# Changing a minibinder's side chains against PduA

The target is the propanediol utilization protein PduA from Eubacteriales.

Target sequence: MGKAYGFFEIPSVTAAVVAVDIMCKTADVQFVTWEKKLGGRLVTIIIRGDVSAVAQAIEAAEQNGIKKPVSTVVIPSPHEEILRIINTSVNKVV

Starting binder sequence: SNPELENFLEILADLAKEFKEDPNATDEEFQRVVSIAIKRFLESMLNNHPEVSPEELQAMKDMLEGFKTMIPKEVYDEAKKLLQ

Backbone model:
Amino acid sequence: MGKAYGFFEIPSVTAAVVAVDIMCKTADVQFVTWEKKLGGRLVTIIIRGDVSAVAQAIEAAEQNGIKKPVSTVVIPSPHEEILRIINTSVNKVV
Amino acid sequence: SNPELENFLEILADLAKEFKEDPNATDEEFQRVVSIAIKRFLESMLNNHPEVSPEELQAMKDMLEGFKTMIPKEVYDEAKKLLQ
């Protein structure tokens, strides 16, 4: 059984940095990467860990962050193709 | 070049731009947020790439040296330990 992945999309780079810090301090999650979109106006944070830890981290960042996320998702056991997309984002190749 | 490092440098540029545009922002808050960003980026790089090549490791060290004067000494020292 693989790790759960969390996606946390927020409309500010500053808010994203604060959110990652909250997530990593709150629960036993690993920060995987972040993706900048729309010229920096939208940042997607990706974390991984046990499903309960990922959910806790996201909830804490929603409650204690400086901005509300535009979307959040927890994928408890992502399919192989989702894992490939995540790994592509980590490497940023081609 | 390293695409993850390039992505991180763009995030830092956008972070600086956001702080410059915020009339309530302080230099102390900027330094704190930049310090968090550098720490979390370096942790991410090491966690995602447990077998970092000497070239990649040197690129991360060079990046950290470029920000040495913009971050507190204790943050720089912690980050330097992560790269050992």

All structures and outcomes here are computed rather than measured, with each effect drawn from a comparison of predicted interfaces.

## 1. E4I, L15W and N48I

In the binder's first helix, E4 rests on target V90 and L15 on target V13 and T14. In its second, N48 hydrogen-bonds to target R48 and the V32 backbone. The binder bearing these swaps is predicted to stick less well than the starting design, which remains the baseline.

W15 gains a hydrogen bond to target T14, but I4 and I48 only graze the surface. Isoleucine's side chain cannot replace asparagine's hydrogen bonds, which may explain part of the loss.

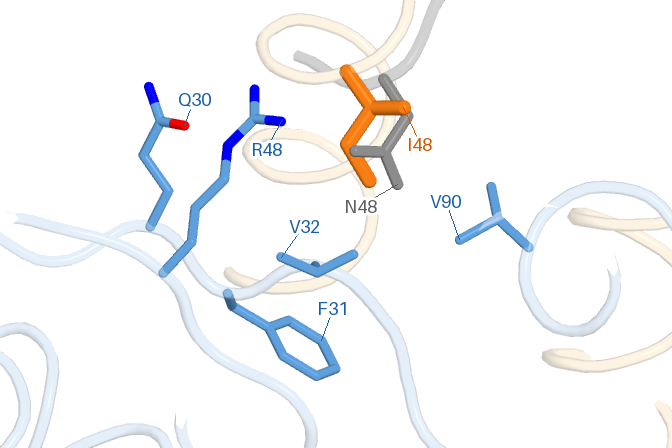
N48I is shown near target Q30, F31, V32, R48 and V90, with the old side chain gray, the new one orange and target residues blue. Only one of the repeated predictions is pictured each time, with dashes for its possible hydrogen bonds; the text counts only contacts that most of the models share.

## 2. R40N, S44Y and H49F

On the binder's second helix, R40 forms a salt bridge with target D21 and lies against V20, C24 and F31, while S44 hydrogen-bonds to the target's V32 backbone. Loop residue H49 skims target V90 and N91. Under these swaps, predicted affinity drops sharply.

The model finds no reliable placement for this mutant. Plausibly, asparagine lacks arginine's reach and charge, and tyrosine crowds a spot suited to serine.

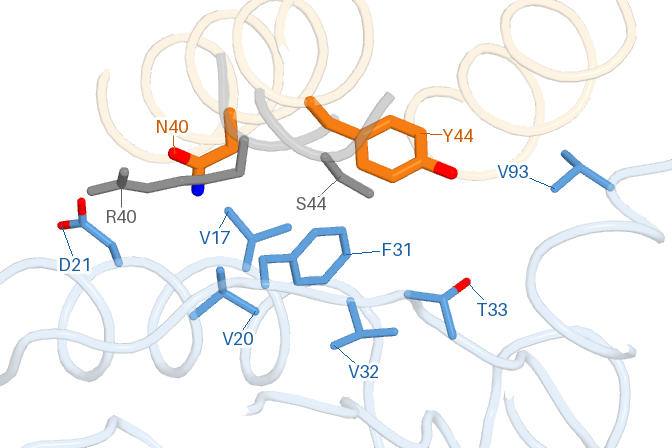
R40N and S44Y are shown with target V20, D21, F31 and V32.

## 3. I11L and E18I

In the first helix, binder I11 touches target W34, and E18 hydrogen-bonds to target S12, T14 and the backbone of V13 and T14. By the model's reckoning, this mutant is a far weaker binder than the baseline.

Its position on the target is uncertain. A carboxylate suits the exposed backbone NH groups at the start of a target helix, so losing E18 is a likely cause, though I11L may contribute.

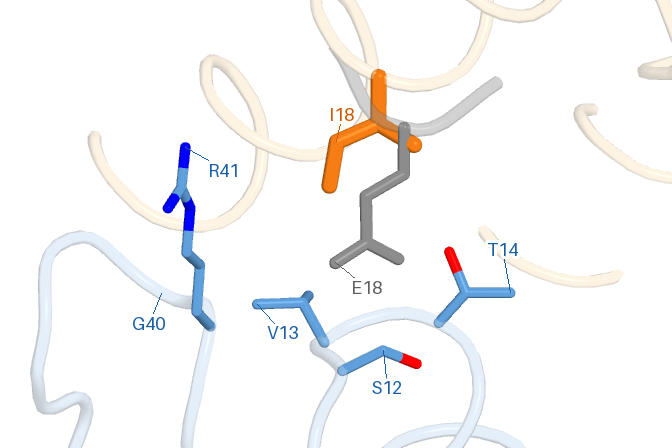
E18I is shown with target S12, V13, T14 and R41.

## 4. F8T

Binder F8, in the first helix, leans against target W34. With F8T, the binder is predicted to stick better, and this mutant becomes the baseline.

T8 hydrogen-bonds to target W34, and binder E21 gains a salt bridge to target R41, although binder E10 loses its bridge to target K36. A small hydroxyl-bearing residue may suit the indole NH while letting the helix settle differently.

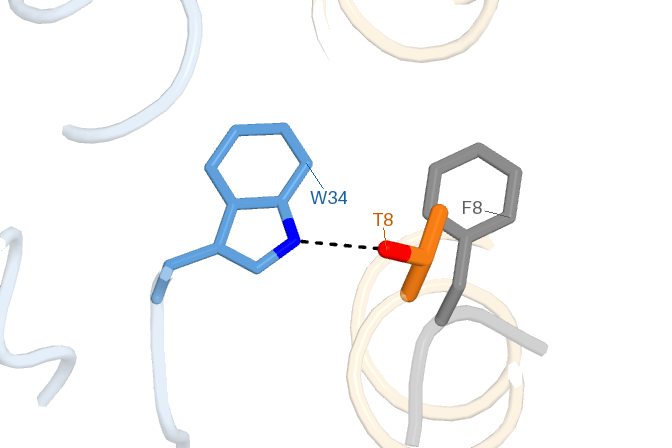
F8T is shown beside target W34.

## 5. T8W and I11W

Binder T8 holds its hydrogen bond to target W34, and I11, a turn away, sits against target V13 and W34. With tryptophan at both positions, computed affinity falls steeply.

No dependable complex emerges. The large rings probably overfill the space around target W34, and the threonine hydroxyl is gone too.

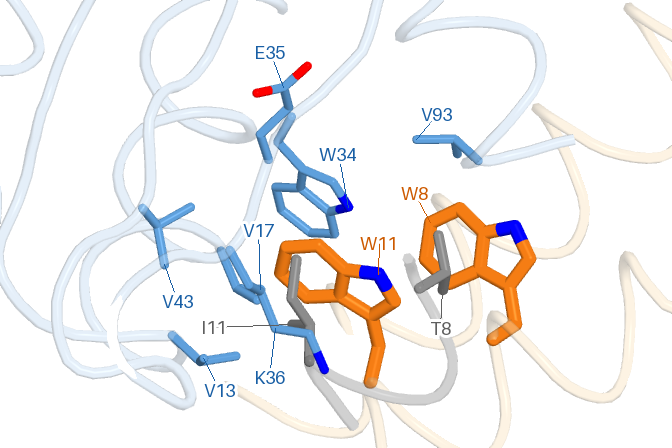
T8W and I11W are shown with target V13, V17, W34 and K36.

## 6. D14L and R40Y

Both binder residues make salt bridges: D14 from the first helix to target K36, and R40 from the second to target D21. The model rates this mutant a much weaker binder than the baseline.

L14 still touches target V13 and K36, and Y40 hydrogen-bonds to target D21, but neither is charged. Similar packing apparently cannot replace those charge pairs, even with binder E10 bridging to target K36 again.

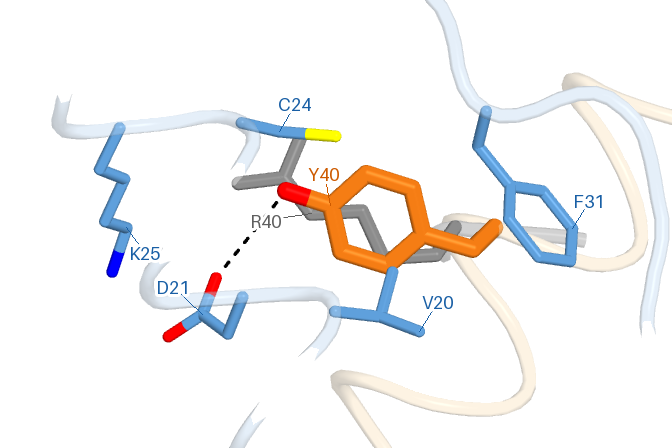
R40Y is shown with target V20, D21, C24 and F31.

## 7. V33Y

Binder V33, in the second helix, nestles against target T14 and V17. The binder bearing V33Y is expected to hold on far less well than the baseline.

Y33 keeps those neighbors and reaches target V18, but binder L15 loses contact with target V17, and E18 its packing against target S12. The larger ring may push the first helix out of place.

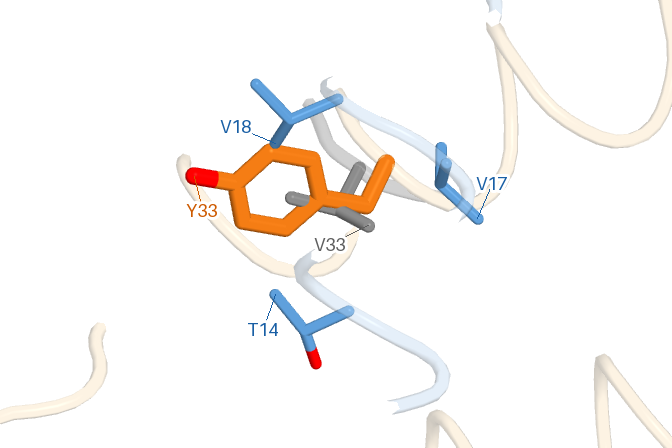
V33Y is shown with target T14, V17 and V18.

## 8. I11M, D14Y and R40H

Binder I11 contacts target V13 and W34, while D14 and R40 pair with target K36 and D21, respectively. Under these swaps, modelled affinity moves far downward.

M11 and Y14 spread over more of the target, and H40 hydrogen-bonds to target D21. Yet the salt bridges from positions 14 and 40 vanish, as does the T8 bond to target W34. Broader contact seems a poor trade for matched polar interactions.

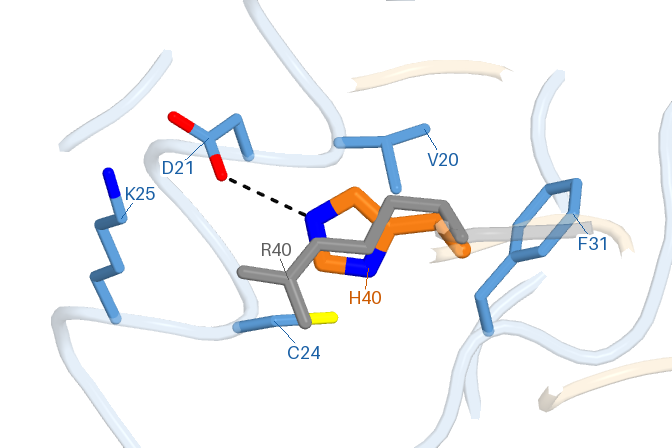
R40H is shown with target V20, D21, C24 and F31.

## 9. A37L and N47H

In the second helix, binder A37 fits against target V17 and W34, while N47 only brushes target Q30. By the model's estimate, this mutant binds far more weakly than the baseline.

It has no well-defined docking position. Leucine may be too large for alanine's niche, although its effect cannot be separated from that of N47H.

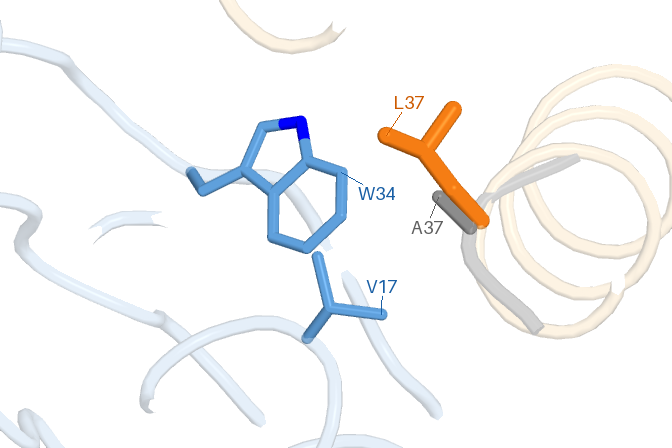
A37L is shown with target V17 and W34.

## 10. E10L and I36Y

Binder E10, in the first helix, now hardly reaches target K36, while I36, in the second, lies on target V17 and D21. With these swaps, the binder is predicted to stick much less well.

The model cannot place it with confidence. Crowding by tyrosine is a reasonable suspect, since position 36 is the more closely engaged.

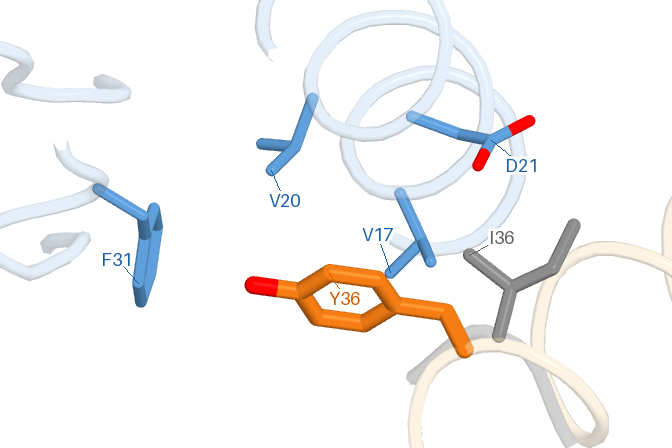
I36Y is shown with target V17, V20, D21 and F31.

## 11. N47E, E74K and A79L

Binder N47 grazes target Q30, while E74 and A79, in the fourth helix, make no lasting target contact. Under these swaps, predicted affinity rises, and all are carried into the new baseline.

E47 settles against target Q30, and binder N48 gains a hydrogen bond to the target's F31 backbone. K74 and L79 stay off the interface. A better fit near position 47 could explain the gain, but indirect effects from the fourth helix remain possible.

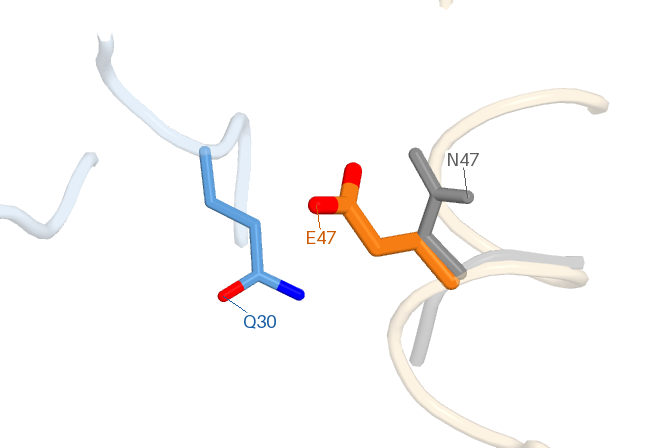
N47E is shown beside target Q30.

## 12. T8Y, V33F and I36A

Binder T8 bonds to target W34, while V33 and I36 both touch target V17. The model judges this mutant a far weaker binder than the baseline.

No trustworthy bound arrangement results. Aromatic rings may crowd positions 8 and 33, while alanine probably leaves a gap at 36.

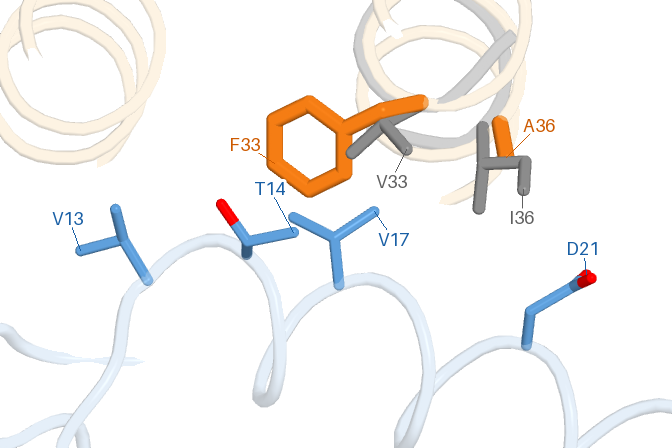
V33F and I36A, overlaid on the earlier design's pose, are shown with target V13, T14, V17 and D21.

## 13. S1E and E4W

At the binder's N-terminus, S1 brushes target K92, and nearby E4 rests on target V90. The binder bearing these swaps is predicted to stick far less well than the baseline.

E1 makes no stable target contact, and W4 merely skims target V90 and K92. Tryptophan may fit this edge poorly, though the contacts hardly explain so large a loss.

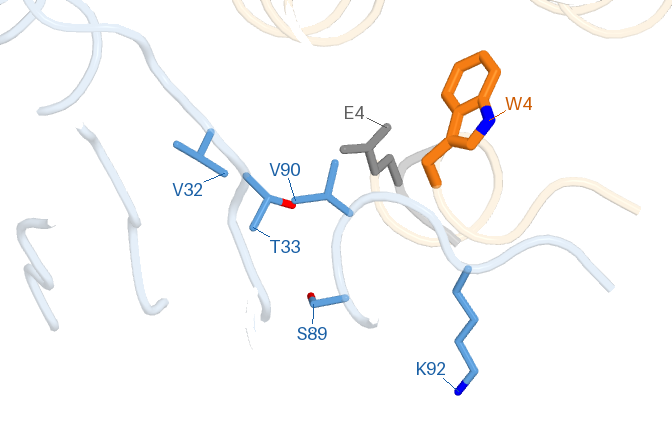
E4W is shown with target T33, S89, V90 and K92.

## 14. E4L and H49I

Binder E4, in the first helix, and H49, in the loop after the second, both lie against target V90. Under these swaps, computed affinity moves upward, making this the new baseline.

L4 contacts target T33 and V90, and I49 meets target N91. Binder N2 gains a hydrogen bond to the target's V90 backbone, though binder N48 loses its bond to the target's V32 backbone. Leucine plausibly suits these methyl-bearing neighbors better than glutamate does, but either swap could drive the gain.

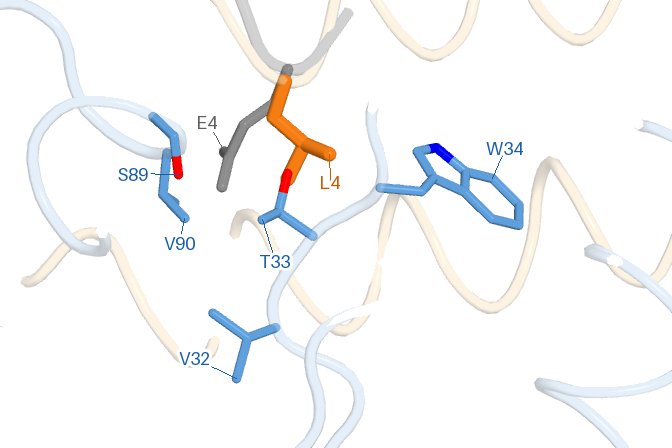
E4L is shown with target T33, W34, S89 and V90.

## 15. L15M, I49F and K68L

Binder L15 touches target V13 and T14, I49 touches target N91, and K68 sits off the interface in the third helix. By the model's reckoning, this mutant binds much more weakly than the baseline.

M15 additionally reaches target V17, F49 stays on target N91, and L68 remains unengaged. Binder N2 loses its bond to target V90, but the contacts offer no clear cause for such a drop.

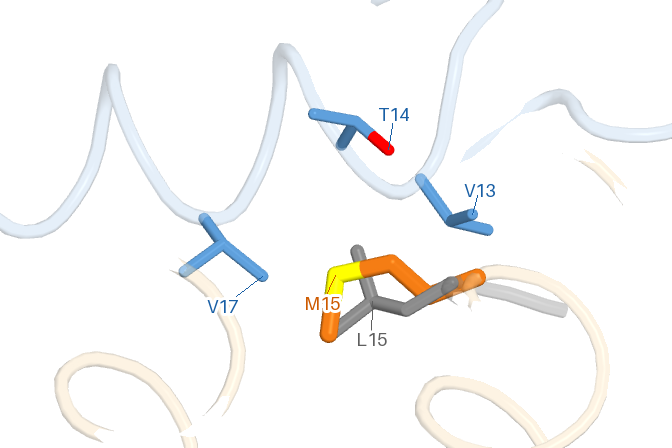
L15M is shown with target V13, T14 and V17.

## 16. L4E, T8F and I49H

These swaps restore starting residues where binder L4 meets target T33 and V90, T8 bonds to target W34, and I49 meets target N91. The resulting binder is expected to stick far less well than the baseline.

E4 keeps only target V90, F8 lies against target W34 without a hydrogen bond, and H49 makes only glancing contact. Binder N2 and P3 also lose contacts around target S89 and V90. This supports the value of L4, T8 and I49 as a group.

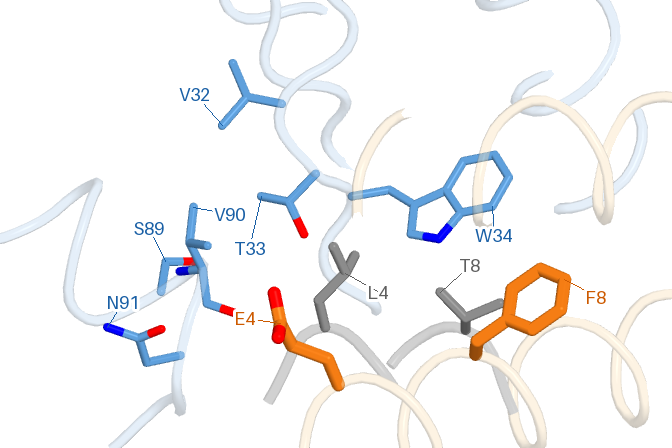
L4E and T8F are shown with target T33, W34, S89 and V90.

## 17. I11Y

Binder I11, midway along the first helix, fits against target V13 and W34. Under I11Y, predicted affinity plunges.

The model settles on no convincing complex. Tyrosine's long, rigid ring and hydroxyl probably cannot fit a site that suits a compact hydrophobic side chain.

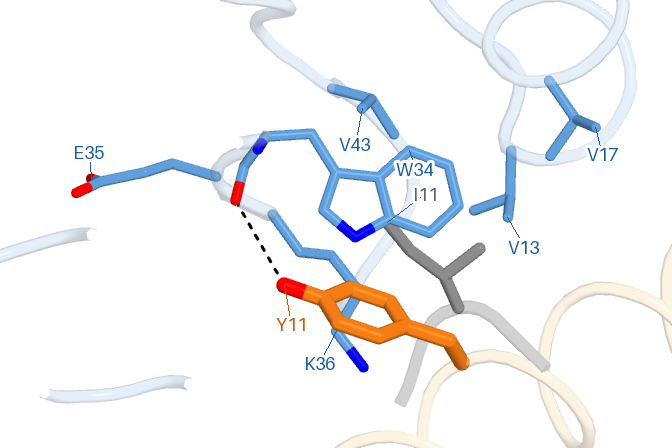
I11Y is shown with target V13, W34, K36 and V43.

## 18. I36K and E56L

Binder I36 lies on target V17 and D21, while E56, in the third helix, grazes target N91. The model makes this mutant a far weaker binder than the baseline.

K36 of the binder forms a salt bridge with target D21, but leaves target V17 and approaches the positively charged target K25. L56 has no persistent target contact. Repulsion and lost hydrophobic packing may outweigh the new bridge.

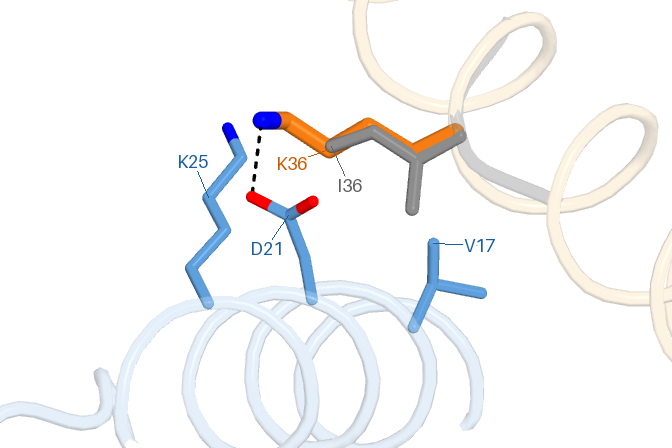
I36K is shown with target V17, D21 and K25.

## The resulting design

The best design is mutant 14, carrying E4L, F8T, N47E, H49I, E74K and A79L. It is predicted to bind far better than the start, with a confidently modelled interface.

Final sequence: SNPLLENTLEILADLAKEFKEDPNATDEEFQRVVSIAIKRFLESMLENIPEVSPEELQAMKDMLEGFKTMIPKKVYDELKKLLQ

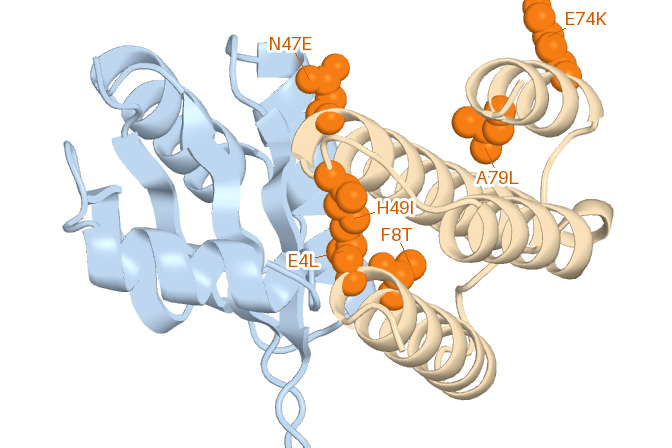
The final complex is shown with the target pale blue, the binder pale orange and side chains that differ from the start as orange spheres.

## What this target wants

The predictions favor compact hydrophobic side chains where the binder's first two helices cover target V13, T14, V17 and W34: I11, L15, V33, I36 and A37. Beside them, position 8 does better with a small hydrogen-bonding threonine than with phenylalanine.

Around this patch, they favor matched polar partners: binder D14 with target K36, binder R40 with target D21, and binder E18 with target S12 through T14. At the edge, the favored residues are binder L4 near target V90, E47 near target Q30 and I49 near target N91, although none was tested alone.

The predictions argue against aromatic bulk in the central patch, most clearly tyrosine at binder positions 11 and 33. Less directly, they argue against removing the charges at binder positions 14, 18 and 40, or placing a positive charge near target K25.